# Mutating a nanobody against a DUF86 domain-containing protein

The target, a DUF86 domain-containing protein: MSERGDVPALKDIVEAINRVQRYIGTMGLSEFLENTEKQDAVARNLGVIGEAVKKISPEFRRKHSEIEWTQMAGFRDKIVHDYYGVNLKILWDVILEKLPGLKDQVTTLLDEAAD

The starting nanobody, numbered sequentially along its chain: EVQLVESGGGLVQPGGSLRLSCAASGFTFEDFWMSWVRQAPGKGLEWIGRIFTTDGTRYNPSLKSLVTISRDNSKNTLYLQMNSLRAEDTATYYCARDRPPPTTDPLLSLEYWGQGTTVTVSS

Computed backbone of the complex, before any changes:
């Protein structure tokens, strides 16, 4: 991988994923649902991921279509419509399951670009 | 204080079915993912699958057609339904509380384990 213009956006994605993972730490679901500060911090970083995906060239995204770019861009929207924690519960399961793999995929692209 | 107790193991004939239970205590059961794992005699651990807080599931692809995981949050109980059992399904079956690490290996996400219940598939 050698598209240097996409590197800053890829770095933003990895850093935002790292922040989400650190903010969640070892807490359980009920603790997350009661912590609006953590919810807001997670939501902000999911927004960062979404904006970073938009900055990645469409050609680069097509070249690496194994990565779920559209899903990644849509993470923040899952929080916006939550009145009683239902969307946050779904978000909890999705980000915990999906973010490790997404981080590995994007990190691999960054390592290839540094060569 | 976290306790997980499996039950429902025993002898079953090939082609038969069995439902295992895992009774949980000492934590808020519905807040956590739960997994089933098995270990055949003389073999390593094999992750079977997990159930999310939303009751969605993910299975080891090699076992997907054999098993169904479910939970009853009102009873703090996790279940494993196994069908069309074969001799190679003979194993000790464990439930475990599941909290994913920043890696994709499902066995590394398991933090508290039950004692296991033994299933023997034999004529």
């Amino acid at each position: 991988m050698s598209e240097r213009g996409d590197v800053p956006a890829l770095k933003d994605i990895v850093e935002a994923i790292n922040r989400v993972q650190r903010y969640i730490g070892t807490m359980g679901l009920s603790e997350f649902l009661e912590n609006t500060e953590k919810q807001d911090a997670v939501a902000r970083n999911l927004g960062v991921i979404g904006e970073a995906v938009k900055k990645i060239s469409p050609e680069f995204r097509r070249k690496h279509s194994e990565i779920e770019w559209t899903q990644m861009a849509g993470f923040r929207d899952k929080i916006v419509h939550d009145y009683y924690g239902v969307n946050l519960k779904i978000l909890w399961d999705v980000i915990l399951e999906k973010l490790p793999g997404l981080k590995d995929q994007v990190t691999t692209l960054l390592d290839e670009a540094a060569d | 204080e976290v306790q997980l107790v499996e039950s429902g193991g025993g002898l079953v004939q090939p082609g038969g079915s069995l439902r295992l239970s895992c009774a949980a205590s000492g934590f808020t059961f519905e807040d956590f993912w739960m997994s089933w794992v098995r270990q055949a005699p003389g073999k390593g651990l094999e992750w079977i699958g997990r159930i999310f807080t939303t009751d969605g599931t993910r299975y080891n692809p090699s076992l997907k057609s054999l098993v169904t995981i479910s939970r009853d949050n009102s009873k703090n109980t996790l279940y494993l339904q196994m069908n069309s059992l074969r001799a190679e399904d003979t194993a000790t079956y464990y439930c475990a509380r599941d909290r994913p690490p920043p890696t994709t290996d499902p066995l590394l996400s398991l933090e508290y384990w039950g004692q296991g219940t033994t299933v023997t598939v034999s004529s």

All structures and effects described here came from computation, with no experimental measurement.

## The CDR loops against the target's helices

The first mutant, Trp33→Lys/Arg99→Tyr, was predicted to diminish binding sharply. Trp33 in CDR1 had lain against target Asp93, Leu96 and Glu97, hydrogen-bonding to Asp93, while Arg99 in CDR3 bonded to the backbone of target Gly25. The mutant could not be placed reliably, leaving its contacts unknown.

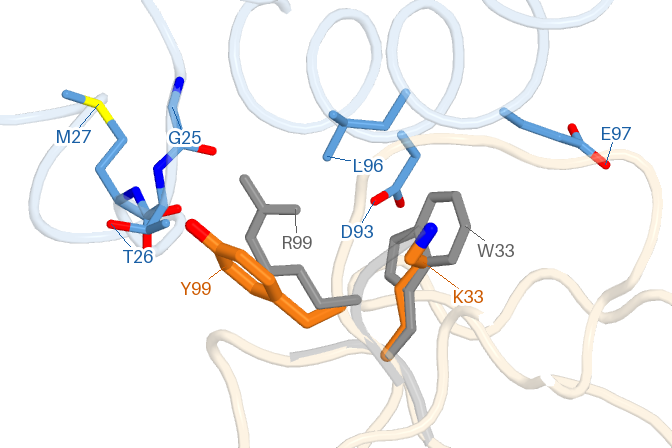
Trp33→Lys/Arg99→Tyr overlaid on the earlier pose near target Gly25, Asp93 and Leu96, with old side chains gray, new ones orange and target residues blue. Only one of the repeated predictions is pictured each time, with dashes for its possible hydrogen bonds; only those that persist from model to model count as bonds in the text.

Thr53→Lys/Arg99→Asn was predicted to be strongly deleterious, with no dependable pose. Thr53 in CDR2 had hydrogen-bonded to target Asp93 through both backbone and hydroxyl, a short-range arrangement that lysine probably could not reproduce.

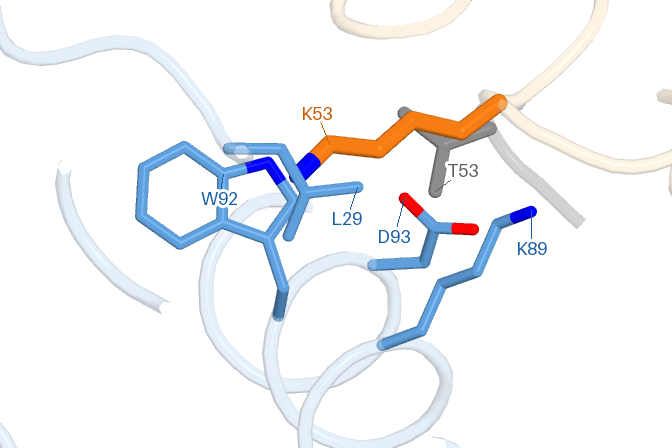
Thr53→Lys overlaid on the earlier pose, near target Leu29, Lys89 and Asp93.

Asp31→Trp/Thr103→Ile was predicted to diminish binding severely. Asp31 had hydrogen-bonded to the backbone and side chain of target Ser30, whereas Thr103 only grazed target Pro100. The new pose was uncertain, but an indole cannot replace a carboxylate as an acceptor.

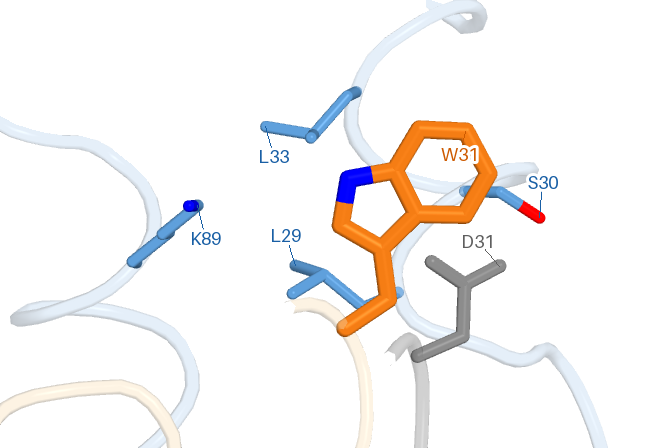
Asp31→Trp beside target Leu29, Ser30, Leu33 and Lys89.

For Asp31→Lys/Pro102→Ile, the prediction was again highly deleterious, and the docking unresolved. Lysine put a donor where target Ser30 had met an acceptor, plausibly a greater disturbance than replacing the peripheral Pro102.

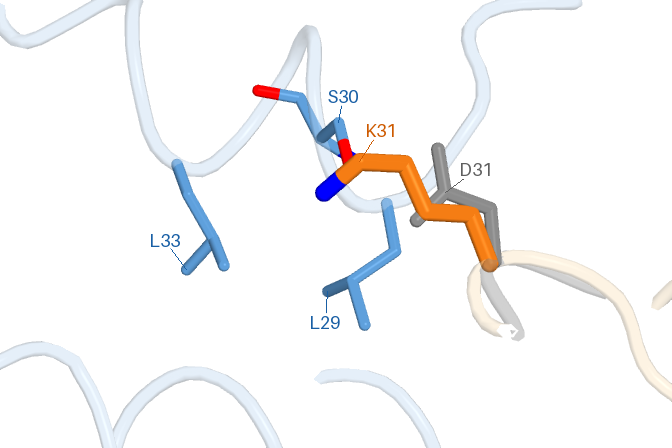
Asp31→Lys superposed on the earlier pose, by target Leu29 and Ser30.

Asp31→Ala/Trp33→Tyr/Arg58→Asn was predicted to diminish binding greatly. It removed the carboxylate facing target Ser30, the indole bonded to target Asp93 and the charge paired with target Glu97. No credible complex emerged, and the blame could not be apportioned.

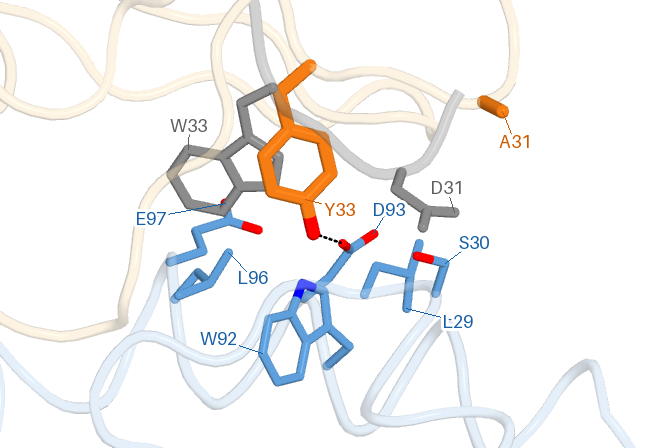
Asp31→Ala/Trp33→Tyr with target Ser30, Asp93, Leu96 and Glu97.

## Around target Asp93 and Glu97

Gly56→Ser/Arg58→Lys was predicted to be neutral. Lysine preserved the salt bridge to target Glu97, and binder position 56 made no persistent contact with either residue in place. The starting design remained the incumbent.

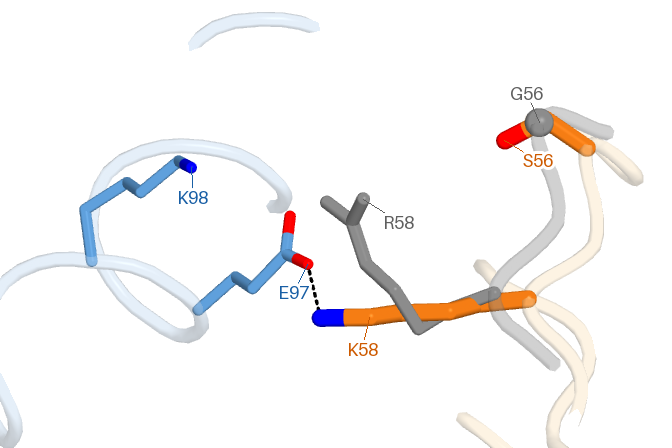
Gly56→Ser/Arg58→Lys near target Glu97 and Lys98.

Asp31→Arg/Thr54→His was predicted to be very deleterious. Thr54 had nestled against target Lys89 and Ile90 while hydrogen-bonding to target Asp93. A histidine ring may have fitted poorly there, though the charge reversal at binder position 31 and an unreliable pose obscured the cause.

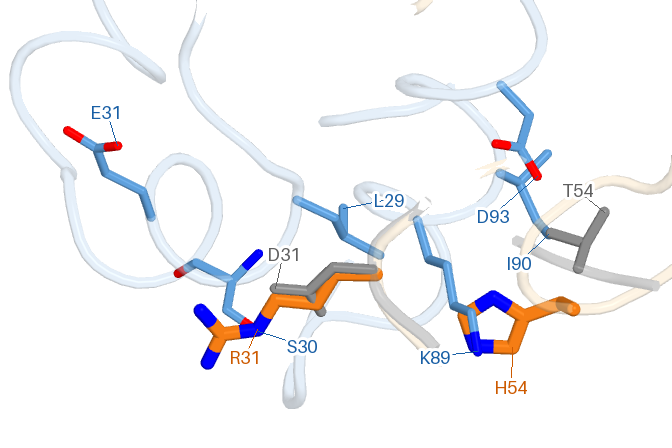
Asp31→Arg/Thr54→His overlaid on the earlier pose, near target Ser30, Ile90 and Asp93.

Trp33→Phe/Phe52→Leu was predicted to boost binding and became the incumbent. Phe33 gave up the indole hydrogen bond but still rested on target Asp93 and Leu96, and Leu52 kept contact with Asp93. Binder Thr54 and Arg58 now packed against target Asp93 and Glu97, respectively, suggesting that the smaller hydrophobic pair let CDR2 settle closer to the helix.

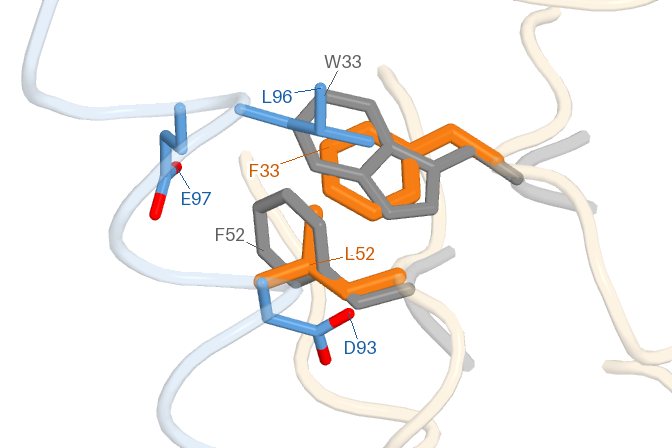
Trp33→Phe/Phe52→Leu against target Asp93, Leu96 and Glu97.

## CDR3, the target's Gly25 loop and its Pro100 patch

Phe32→Met/Arg99→Ser was predicted to diminish binding. In the incumbent, Arg99 bonded to the backbone of target Gly25 and Met27 and leaned on target Thr26 and Trp92. Serine, presumably too short, kept none of this, and Met32 lost the faint touch that Phe32 had made on target Gly28.

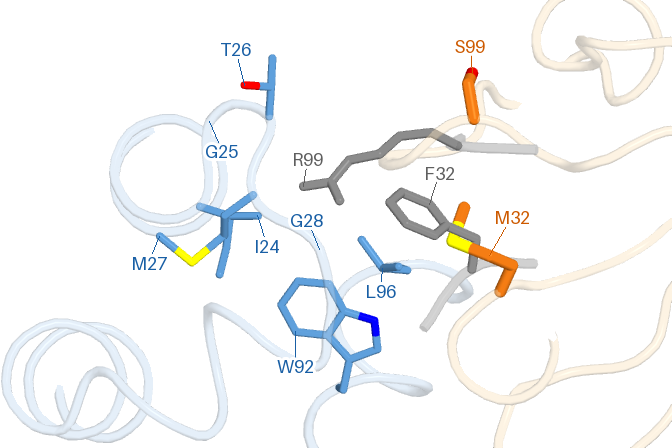
Phe32→Met/Arg99→Ser by target Gly25, Thr26, Met27, Gly28 and Trp92.

The prediction for Thr103→Arg/Thr104→Asn was neutral. Asn104 retained contact with target Pro100, reached target Gly101 and made a backbone hydrogen bond to target Asp104, while Arg103 stayed marginal. The added contacts brought no evident gain, and the mutant was not kept.

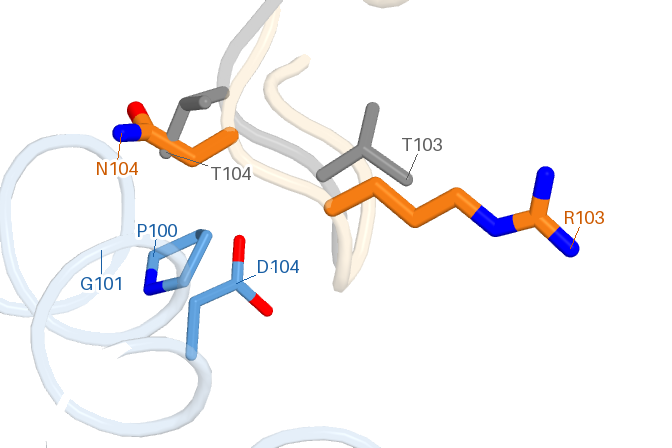
Thr103→Arg/Thr104→Asn beside target Pro100, Gly101 and Asp104.

## CDR1 and its neighbouring loops

Thr28→Ile/Asp31→Met was predicted to be beneficial and was carried forward. Met31 traded the hydrogen bonds to target Ser30 for hydrophobic contact with target Leu29 and Leu33, while Ile28, like threonine, merely brushed Ser30. A flexible, apolar chain could suit those leucines, although neither mutation was tested alone.

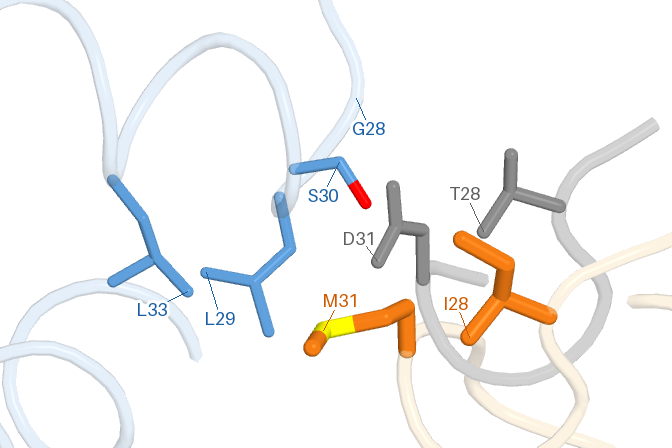
Thr28→Ile/Asp31→Met near target Leu29, Ser30 and Leu33.

With Ile28→Asp/Pro102→Leu, binding was predicted to diminish. Binder residue 28 still skimmed target Ser30, and Leu102 met target Gln21 as proline had, so the contacts did not explain the loss.

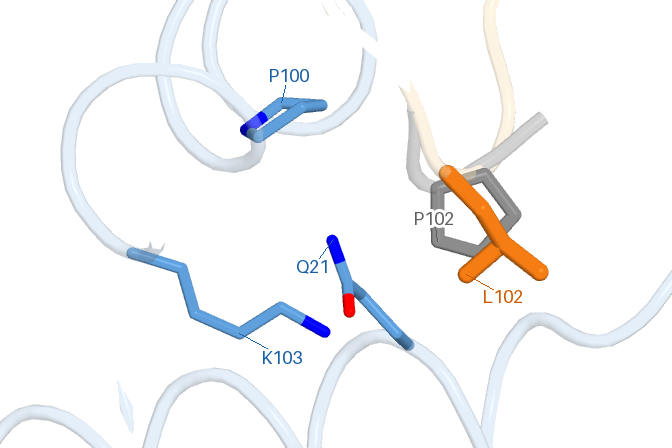
Pro102→Leu with target Gln21, Pro100 and Lys103.

Phe33→Asn/Arg58→Asp was predicted to be severely deleterious, leaving no trustworthy pose. The ring covering target Asp93, Leu96 and Glu97 gave way to a small amide, and Glu97's salt-bridge partner became an acid. Lost packing and charge repulsion were both plausible causes.

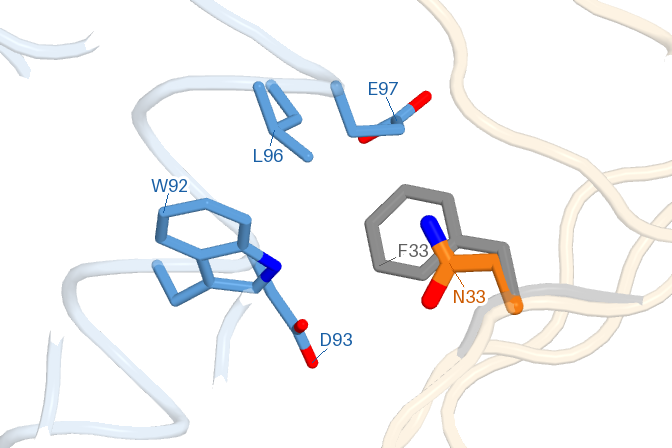
Phe33→Asn superposed on the earlier pose, by target Trp92, Asp93, Leu96 and Glu97.

Met31→Asp/Pro102→Val/Ser109→Asn was predicted to boost binding, making it the new incumbent. The restored Asp31 regained its bonds to target Ser30 and added a main-chain hydrogen bond with target Leu29, while binder Phe32 settled onto target Met27 and Gly28. Val102 kept the contact with target Gln21, and Asn109 had no steady partner. CDR1 seemed better seated, which raised the possibility that Ile28, rather than methionine, had driven the earlier gain.

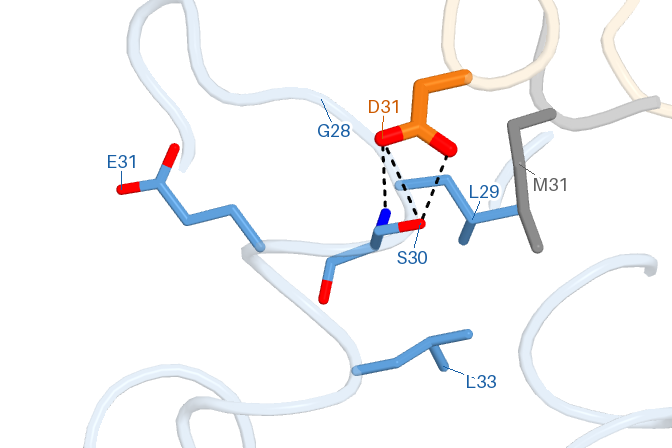
Met31→Asp beside target Gly28, Leu29 and Ser30.

Asp31→Tyr/Arg50→Gly/Val102→Ala was predicted to diminish binding steeply. Tyr31 lay against target Leu29, Ser30, Leu33 and Lys89, but the aspartate's hydrogen bonds and the packing of binder Phe32 vanished. Ala102 lost target Gln21, and Gly50 lost a slight contact with target Glu97. A new salt bridge from binder Glu30 to target Lys89 evidently did not compensate.

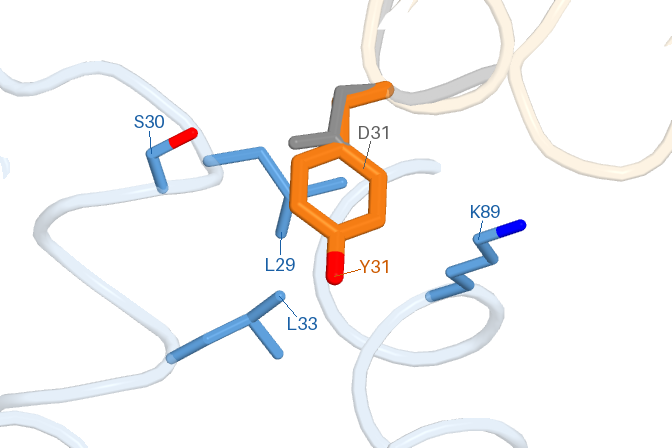
Asp31→Tyr near target Leu29, Ser30, Leu33 and Lys89, with the old binder overlaid on the new pose.

## CDR2 along the target's Asp93 helix

Ile28→Ser/Asp55→Gly/Arg58→Lys was predicted to be neutral, so the incumbent stood. Lys58 touched target Glu97 without a salt bridge, and neither Ser28 nor Gly55 engaged the target. Binder Phe33 and Leu52 regained contact with Glu97, perhaps offsetting the lost ion pair.

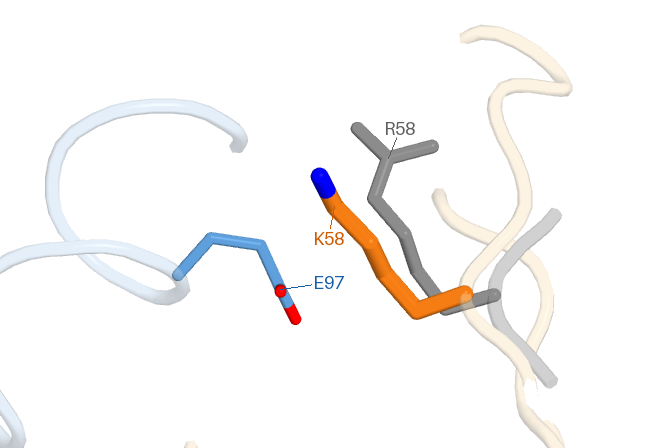
Arg58→Lys beside target Glu97.

Phe33→Asp/Thr54→Ser was predicted to be strongly deleterious, and no convincing complex formed. Aspartate removed the ring from target Leu96 and would have brought negative charge near target Asp93. Serine kept a hydroxyl but lacked the methyl that probably helped Thr54 pack against target Lys89 and Ile90.

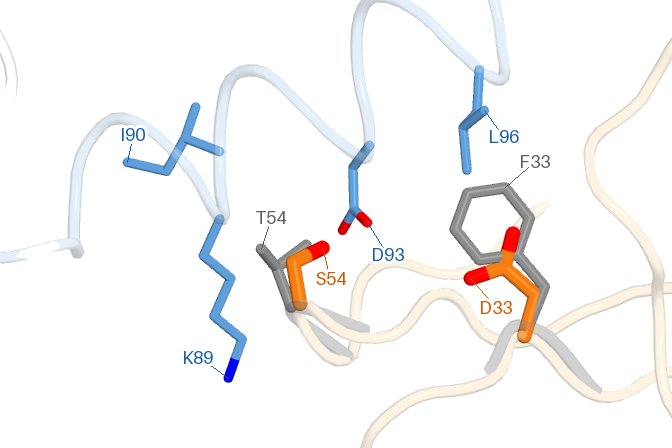
Phe33→Asp/Thr54→Ser overlaid on the earlier pose, near target Lys89, Ile90, Asp93 and Leu96.

## The whole interface

The best design carried Thr28→Ile/Trp33→Phe/Phe52→Leu/Pro102→Val/Ser109→Asn. Its interface was modelled with confidence, and it was predicted to bind far better than the start.

Its sequence: EVQLVESGGGLVQPGGSLRLSCAASGFIFEDFFMSWVRQAPGKGLEWIGRILTTDGTRYNPSLKSLVTISRDNSKNTLYLQMNSLRAEDTATYYCARDRPPVTTDPLLNLEYWGQGTTVTVSS

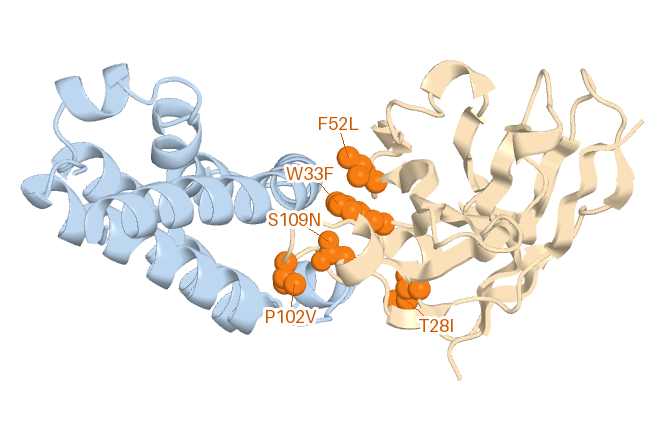
The final complex, with the target pale blue, the binder pale orange and side chains differing from the start as orange spheres.

In CDR1, the predictions favored aspartate at position 31, hydrogen-bonded to target Leu29 and Ser30, with Phe32 resting on the adjoining target loop. Methionine was tolerated at 31. Against the target's Asp93 helix they favored the moderately sized hydrophobic pair Phe33 and Leu52, beside Thr53 and Thr54, whose backbones and hydroxyls gripped Asp93. Either arginine or lysine served at binder position 58, opposite target Glu97.

In CDR3, the favored design kept the long Arg99 reaching the backbone of target Gly25. Binder Pro100 and Pro101 covered target Leu96, Val102 met target Gln21, and Thr104 hydrogen-bonded to target Asp104.

The predictions disfavored mutants with aromatic or basic residues or alanine at binder position 31, polar or charged residues at 33, larger replacements for the threonines at 53 and 54, or loss of the positive charge at 58 or 99. Because these mutations always came with others, each is best read as a likely hazard rather than an isolated cause.